# Fitting an antibody Fv to a helical face of a DUF302 protein

A tryptophan sits on a helical face of the DUF302 domain-containing protein from Cyanophyceae, in a site it shares with several lysines and acidic residues. This run edited an antibody Fv modelled against that face. Every structure here was predicted, and every effect on binding was judged from a model's assessment of the interface, not measured.

Target, possibly one domain of the protein: MSYEEWHSAKSGYKSVLENIPRLGHTYLAHMPWLIDQIIESKYALIFFPGRSHMNLFIQPTFELDIDEHYWIVIHPKASWFTLHYCYLDGEDIFTYDEYKVVLKEVKNLLLKLMERLEQWKLENLPI

Starting Fv: VH: QVQLVQSGAEVKKPGASVKVSCKASGYTFEDYPMHWVRQAPGQGLEWMGYISTLVDEIKYNEKFKGKATMTSDTSASTAYMELSSLRSDDTAVYYCARNILSERKLDYWGQGTTVTVSS VL: DIVMTQSPSTLSASVGDRVTITCKASQSVYGYLAWYQQKPGKAPKLLISDATKLQSGVPSRFSGSGSGTEFTLTISSLQPDDFATYFCQQGYIYPWTFGQGTKLEIK

Modelled complex:
Amino acid sequence: MSYEEWHSAKSGYKSVLENIPRLGHTYLAHMPWLIDQIIESKYALIFFPGRSHMNLFIQPTFELDIDEHYWIVIHPKASWFTLHYCYLDGEDIFTYDEYKVVLKEVKNLLLKLMERLEQWKLENLPI
Amino acid sequence: QVQLVQSGAEVKKPGASVKVSCKASGYTFEDYPMHWVRQAPGQGLEWMGYISTLVDEIKYNEKFKGKATMTSDTSASTAYMELSSLRSDDTAVYYCARNILSERKLDYWGQGTTVTVSS
Amino acid sequence: DIVMTQSPSTLSASVGDRVTITCKASQSVYGYLAWYQQKPGKAPKLLISDATKLQSGVPSRFSGSGSGTEFTLTISSLQPDDFATYFCQQGYIYPWTFGQGTKLEIK
Repeated sequence: MSYEEWHSAKSGYKSVLENIPRLGHTYLAHMPWLIDQIIESKYALIFFPGRSHMNLFIQPTFELDIDEHYWIVIHPKASWFTLHYCYLDGEDIFTYDEYKVVLKEVKNLLLKLMERLEQWKLENLPI
Repeated sequence: QVQLVQSGAEVKKPGASVKVSCKASGYTFEDYPMHWVRQAPGQGLEWMGYISTLVDEIKYNEKFKGKATMTSDTSASTAYMELSSLRSDDTAVYYCARNILSERKLDYWGQGTTVTVSS
Repeated sequence: DIVMTQSPSTLSASVGDRVTITCKASQSVYGYLAWYQQKPGKAPKLLISDATKLQSGVPSRFSGSGSGTEFTLTISSLQPDDFATYFCQQGYIYPWTFGQGTKLEIK
């Protein structure tokens, strides 16, 4: 279930923050809230979370197939988020659009990127 | 020691308005959303909405849109809720309550403000 | 809106009893469930968050369980300080909603 996957991702960030309190001064501290914005949206039923190191992946399918897919990556940094809208540009080369935003900006940007990814998914993948 | 201290009881006539304050201390006010919850006499609790300066967001329970207006003054560490066009069924205790952003619980509550609307 | 229904509405019990209060949601709220205690003339006090997580300073005789649509609050050995009204609250979707309350009275 997508809820279980998103909750698990949120709990993972909360566990890191509990174990290493000094990370509470970085944008990692805002990842649980950012995941909540996805949980509270229709996109929690449409997309799947992935994690690599401290980064969150928003994936159109449960397992990411980079040969045919687009995805979003969220990089929490010291005092900002970097977001990538990732896609293939040639068979073996992924590329991305890059955005740098602060906490007050990230929700609106993420909603726009998820709308873009949803449109791609509806046009290109089976329901 | 987190503390939320609300303004005193109010008695109002139908059609009037009232503004309830909630002064916070013991923490960084702007880092925590402030929620408002009402409790009519002998009744349960009803979530009214929240205001957060940290993420620049105000959310209302649809039931109270147009009735309630939430604001805050960060320099005074104070949240406000104004109720307009008061009716007798607006008679209740109104609580402010804090949450940690991303937590879905209300960890500290004000003492409550009784608003009585009678003709 | 998600309707939260508590049972029983009133519960009479004696000091030392084990008591259980049930909260049912009209749809799944997963684990986004909190329990509050309220004494007359006082604000609610948070006891349990995330269905099972006991808040700091709350006695260990309180426990919570459940997920999805059914949740329980248990007091393993009732103390005089525990006579109060108890509310559950879902935090899954807005508006957040509370159960109607369970009044725990001394027998």

Numbering is sequential along each chain. Binder residues carry VH or VL, and unprefixed residues belong to the target.

At the start, VH V55 and VH L101 lay against the tryptophan, W33. VH R104 formed salt bridges with D36 and E40, while VL Y30 and VL Y32 met the target's N-terminal helix.

## Round 1

The first edits were VH E103→R + VL G31→T + VL I93→L. The glutamate, in CDR-H3, had formed a salt bridge with K14, and neither VL residue had a steady contact. Predicted affinity was far lower, and the model could not place the Fv reliably. Reversing a charge beside a lysine was a plausible cause, though this round did not isolate it.

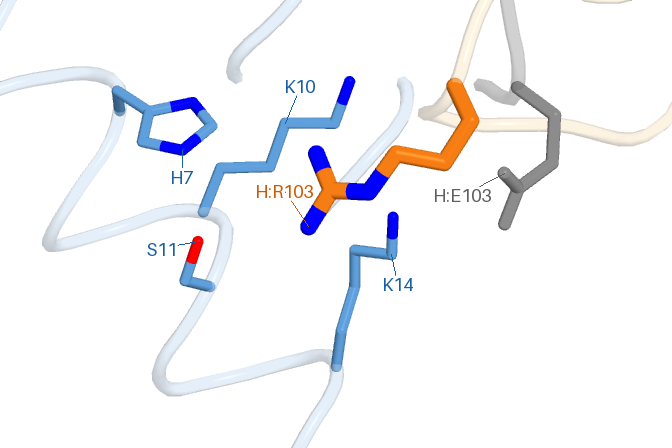
VH E103→R near H7, K10 and K14, with the old side chain gray, the new one orange and target residues blue. These views use one predicted model apiece and draw its polar contacts as dashes; the description keeps to bonds found in a majority of the models.

## Round 2

CDR-L3 of the starting design received VL Y92→F + VL I93→L + VL Y94→T. VL Y92 had grazed Y3 and I39, VL Y94 had brushed E40, and VL I93 had no lasting partner. By the model, the variant was more likely to bind, and it became the best design so far.

VL F92 packed against Y3 and I39, VL L93 just reached I39 and E40, and VL T94 hydrogen-bonded to E40 through both backbone and side chain. Elsewhere, VH K59 gained a salt bridge to E40 and VL Y30 met E4. The smaller side chains may have let the loop sit closer, but the credit belongs to the set.

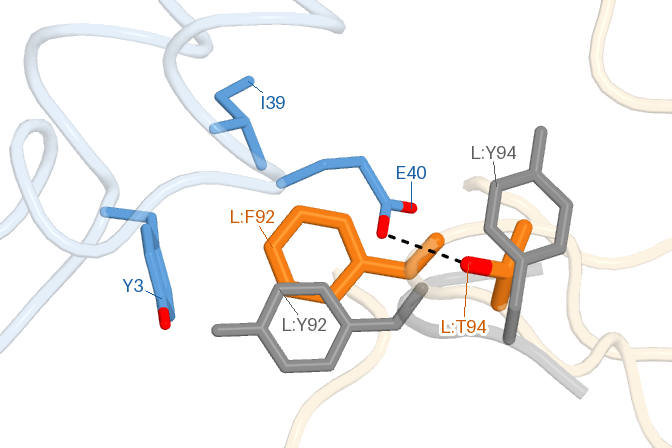
VL Y92→F + VL Y94→T with Y3, I39 and E40.

## Round 3

Next came VH V55→L + VH S102→I. The valine, in CDR-H2, had rested on W33 and L103. The serine, in CDR-H3, had lain against P32 and W33, its backbone hydrogen-bonded to K10. Binding became far less likely in the model, which found no convincing pose. Both edits added bulk beside W33, where room may be limited.

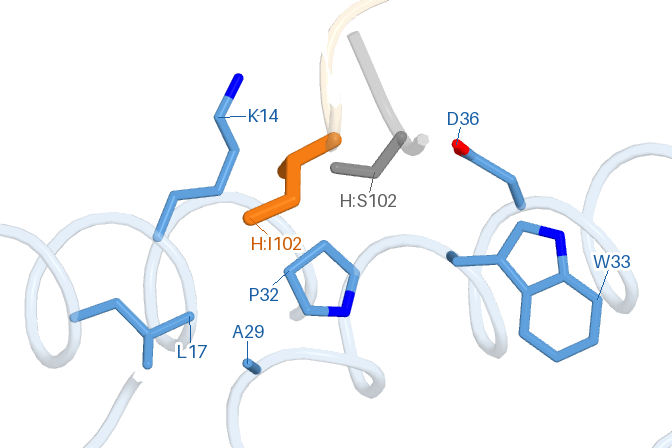
VH S102→I with A29, P32, W33 and D36.

## Round 4

VH S102→F + VH E103→D + VH R104→M rewrote part of CDR-H3. The serine had touched K10, P32 and W33, the glutamate now had no steady partner, and the arginine had paired with D36 and E40. Predicted affinity fell sharply, leaving no reliable complex. Methionine cannot make those salt bridges, and phenylalanine may have crowded W33.

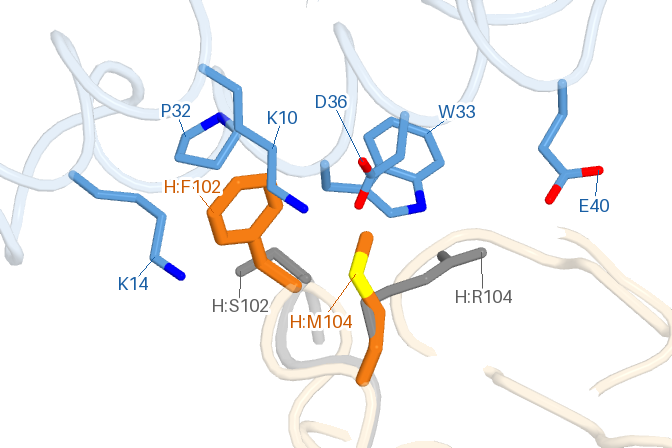
VH S102→F + VH R104→M with P32, W33, D36 and E40.

## Round 5

VH E103→R was tried alone, replacing a glutamate that had no steady contact in the best design so far. The model judged the variant far less likely to bind and could not dock it with confidence. No lost contact explained this, but arginine may be repelled by nearby K10 and K14. This edit could have been enough to account for round 1.

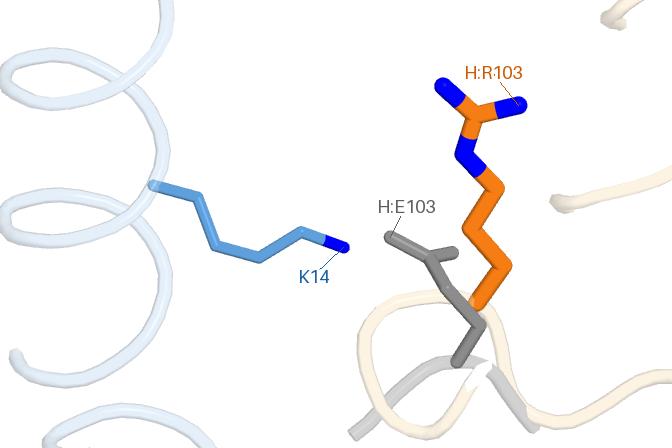
VH E103→R beside K14.

## Round 6

VL K53→S replaced a CDR-L2 lysine that had paired with E18 at the start, though not steadily in the best design so far. Predicted affinity was lower. The serine found no partner either, so direct contacts left the drop unexplained. A longer-range attraction to E18 may have been lost.

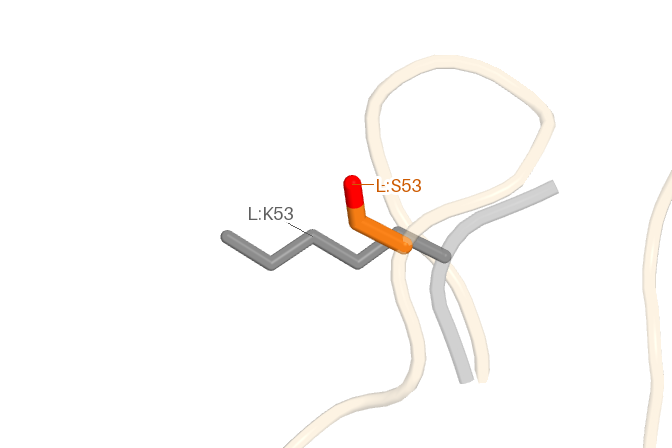
VL K53→S, with no target residue close enough to draw.

## Round 7

This round combined VH V55→L + VH D56→Y + VH S102→R. The valine had contacted W33 and L103, the aspartate K104, and the serine K10, P32 and W33. Computed affinity was much lower, and no dependable pose emerged. Crowding was one possible reason, and another was a more positive binder facing the target's lysines.

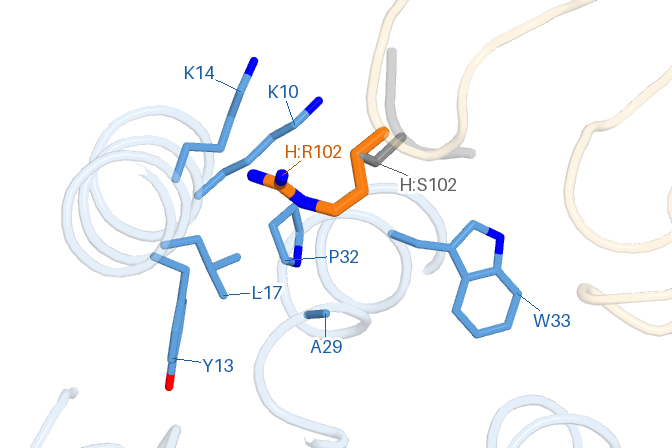
VH S102→R with K10, K14, P32 and W33.

## Round 8

The edits were VH E103→D + VL Y30→F + VL L93→I. The glutamate had lacked a steady contact, the tyrosine had covered Y3 and E4, and the leucine had skimmed I39 and E40. The variant was less likely to bind, by the model.

VH D103 gained a salt bridge to K14, but VL F30 kept only Y3 and VL I93 had no partner. E40 also lost its bonds to VH K59 and VL T94. Together these losses probably outweighed the new bridge.

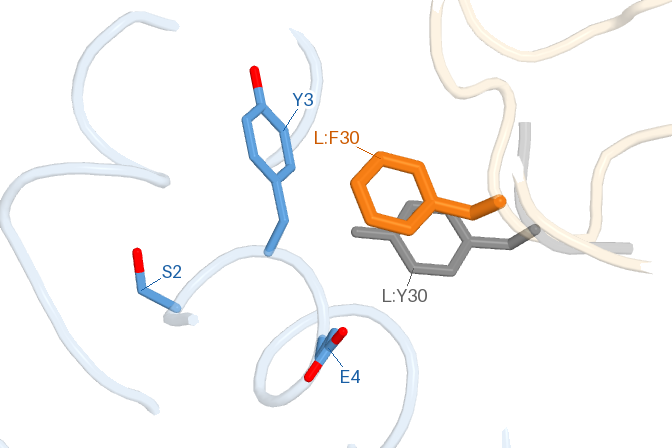
VL Y30→F with S2, Y3 and E4.

## Round 9

VH S102→A + VL Y30→F + VL Y32→H altered CDR-H3 and CDR-L1. The serine had met K10, P32 and W33, and VL Y30 had lain on Y3 and E4. VL Y32 had hydrogen-bonded to H7 while packing against H7 and K10. Predicted affinity dropped steeply, and the pose became uncertain. Each edit removed a hydroxyl, so lost polar contacts may have contributed.

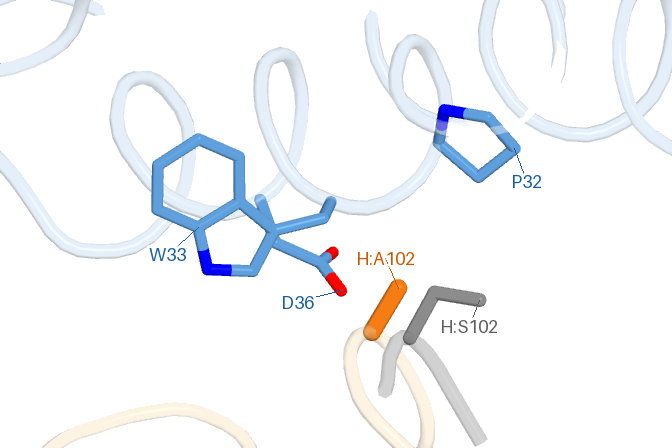
VH S102→A with P32, W33 and D36.

## Round 10

VL G31→T added a side chain between the CDR-L1 tyrosines, where glycine had made no steady contact. Predicted affinity was higher, and the edit was carried forward with those from round 2. The threonine only grazed H7, which seemed too little to explain the gain. It may also have stiffened the loop that presents the tyrosines.

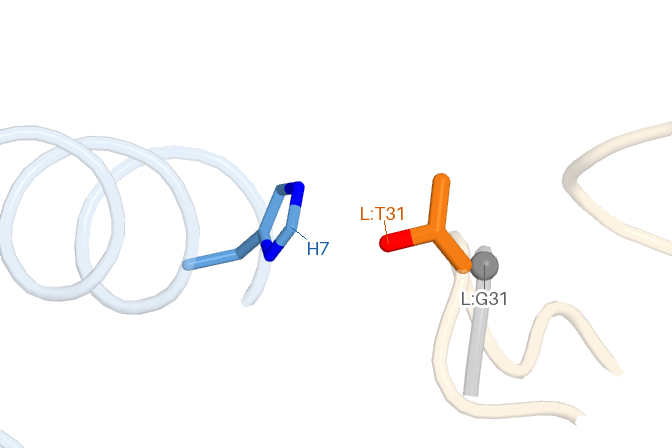
VL G31→T beside H7.

## Round 11

The next set was VH T53→D + VH I100→Q + VH K105→E. Only the threonine had held a steady contact, a backbone hydrogen bond to K104. The model rated binding far less likely.

VH D53 scarcely reached K104. VH S102 regained its backbone bond to K10 and VH E103 its bridge to K14, but VL Y30 lost H7, VL Y32 lost K10, and VL T94 lost its backbone bond to E40. The added negative charge may have shifted the Fv at the expense of VL.

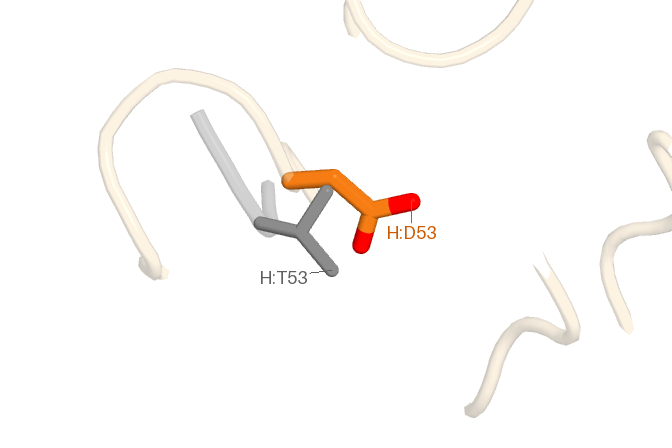
VH T53→D, with no target residue near enough to show.

## Round 12

VH E57→Y + VL Y32→A replaced a glutamate paired with K107 and the ring that lay against H7 and K10. Modelled affinity was far lower, with no trustworthy placement of the Fv. Losing the salt bridge, the ring's contacts or both could have been responsible.

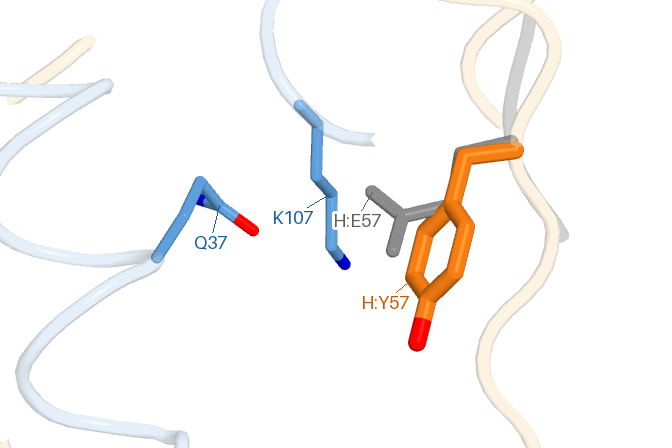
VH E57→Y with Q37 and K107.

## Round 13

VH V55→Y + VL Y30→P followed. The valine had sat on W33 and L103, while the tyrosine now packed against Y3, E4 and H7 and hydrogen-bonded to the E4 backbone. This pair was much less likely to bind, according to the model, and gave no clear pose. Tyrosine may have been too large beside W33, and proline may have bent CDR-L1 as well as removing an aromatic contact.

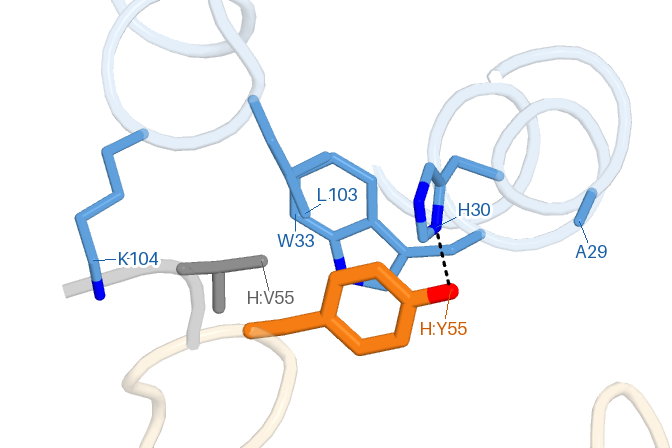
VH V55→Y with H30, W33 and L103.

## Round 14

In VH S102→N + VL K53→S, the serine being replaced now only brushed K10, A29, P32, W33 and D36, and the lysine was again paired with E18. Predicted affinity was much lower, and the complex was poorly defined. The VL edit had been unfavorable alone in round 6, so the asparagine's share was unclear.

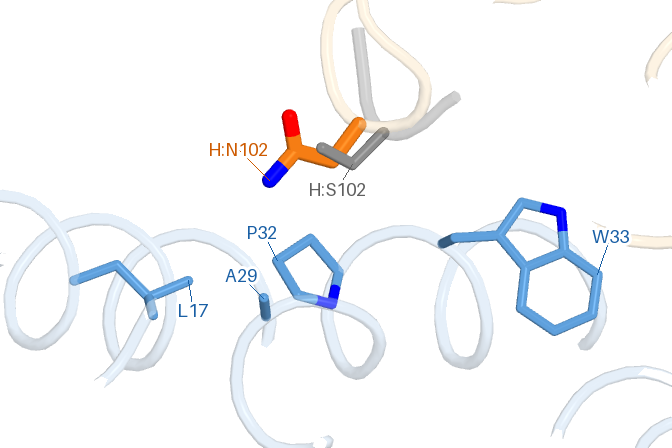
VH S102→N with L17, A29, P32 and W33.

## Round 15

VL Y32→G + VL D50→N changed the tyrosine on H7 and K10 and an aspartate lightly touching K14. By the model, binding was far less likely, and no settled pose remained. Glycine offers no ring to pack, and asparagine no charge to attract K14. Either loss could have mattered.

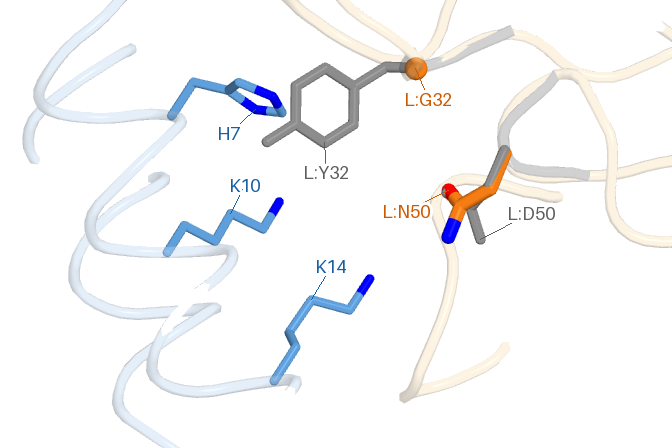
VL Y32→G + VL D50→N with H7, K10 and K14.

## Round 16

VH E57→L + VH S102→G replaced the salt-bridge partner of K107 and the serine lying loosely by A29, P32 and W33. Computed affinity fell a long way, and the model could not position the Fv with confidence. As in round 12, the K107 bridge was removed, and glycine may also have loosened CDR-H3.

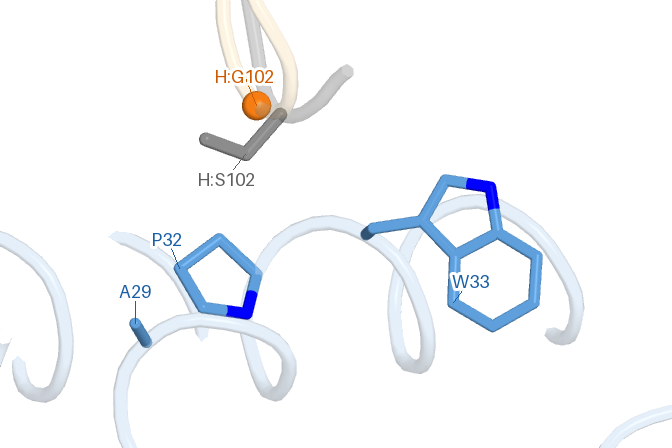
VH S102→G with A29, P32 and W33.

## Round 17

VH N99→S + VH I100→Q changed neighboring CDR-H3 residues, neither in steady contact with the target. The model found the variant more likely to bind, and both edits were kept. The new residues made no steady contacts either, so any benefit was presumably indirect, perhaps through loop shape.

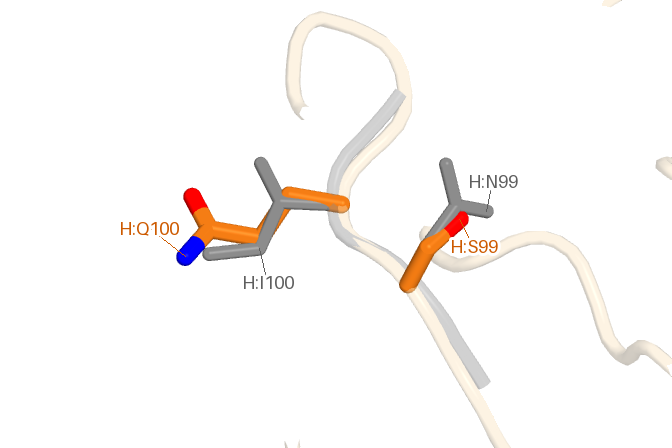
VH N99→S + VH I100→Q, with no target residue close enough to draw.

## The final design

The best design overall carried VH N99→S + VH I100→Q + VL G31→T + VL Y92→F + VL I93→L + VL Y94→T. Its predicted affinity was far higher than the starting Fv's, and its interface was modelled with confidence.

Final Fv: VH: QVQLVQSGAEVKKPGASVKVSCKASGYTFEDYPMHWVRQAPGQGLEWMGYISTLVDEIKYNEKFKGKATMTSDTSASTAYMELSSLRSDDTAVYYCARSQLSERKLDYWGQGTTVTVSS VL: DIVMTQSPSTLSASVGDRVTITCKASQSVYTYLAWYQQKPGKAPKLLISDATKLQSGVPSRFSGSGSGTEFTLTISSLQPDDFATYFCQQGFLTPWTFGQGTKLEIK

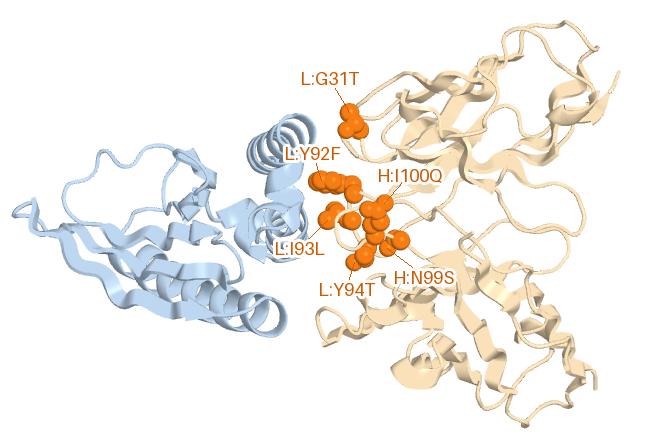
The final complex, with the target pale blue, the binder pale orange and side chains that differ from the start as orange spheres.

## What this target wants

The predictions favor aliphatic side chains over W33 and L103, supplied by VH L54, VH V55 and VH L101. Around these they favor matched charges. VH D56, VH E57 and VL D50 face K104, K107 and K14 respectively, while VH R104 pairs with D36 and E40, VH K59 with E40, and VL K53 with E18.

Along the N-terminal helix, the model prefers VL Y30 and VL Y32, which both pack and hydrogen-bond, with threonine between them. In CDR-L3 it favors hydrophobic VL F92 and VL L93 around I39, with the small, polar VL T94 bonding to E40.

The clearest things to avoid, each tested alone, are arginine in place of VH E103 and serine in place of VL K53. The predictions also favor keeping the small, polar VH S102, which ended up hydrogen-bonded to the A29 backbone. Every variant that replaced it, enlarged VH V55, neutralized VH E57 or removed VL Y32 had far lower predicted affinity, although those changes always came with other edits.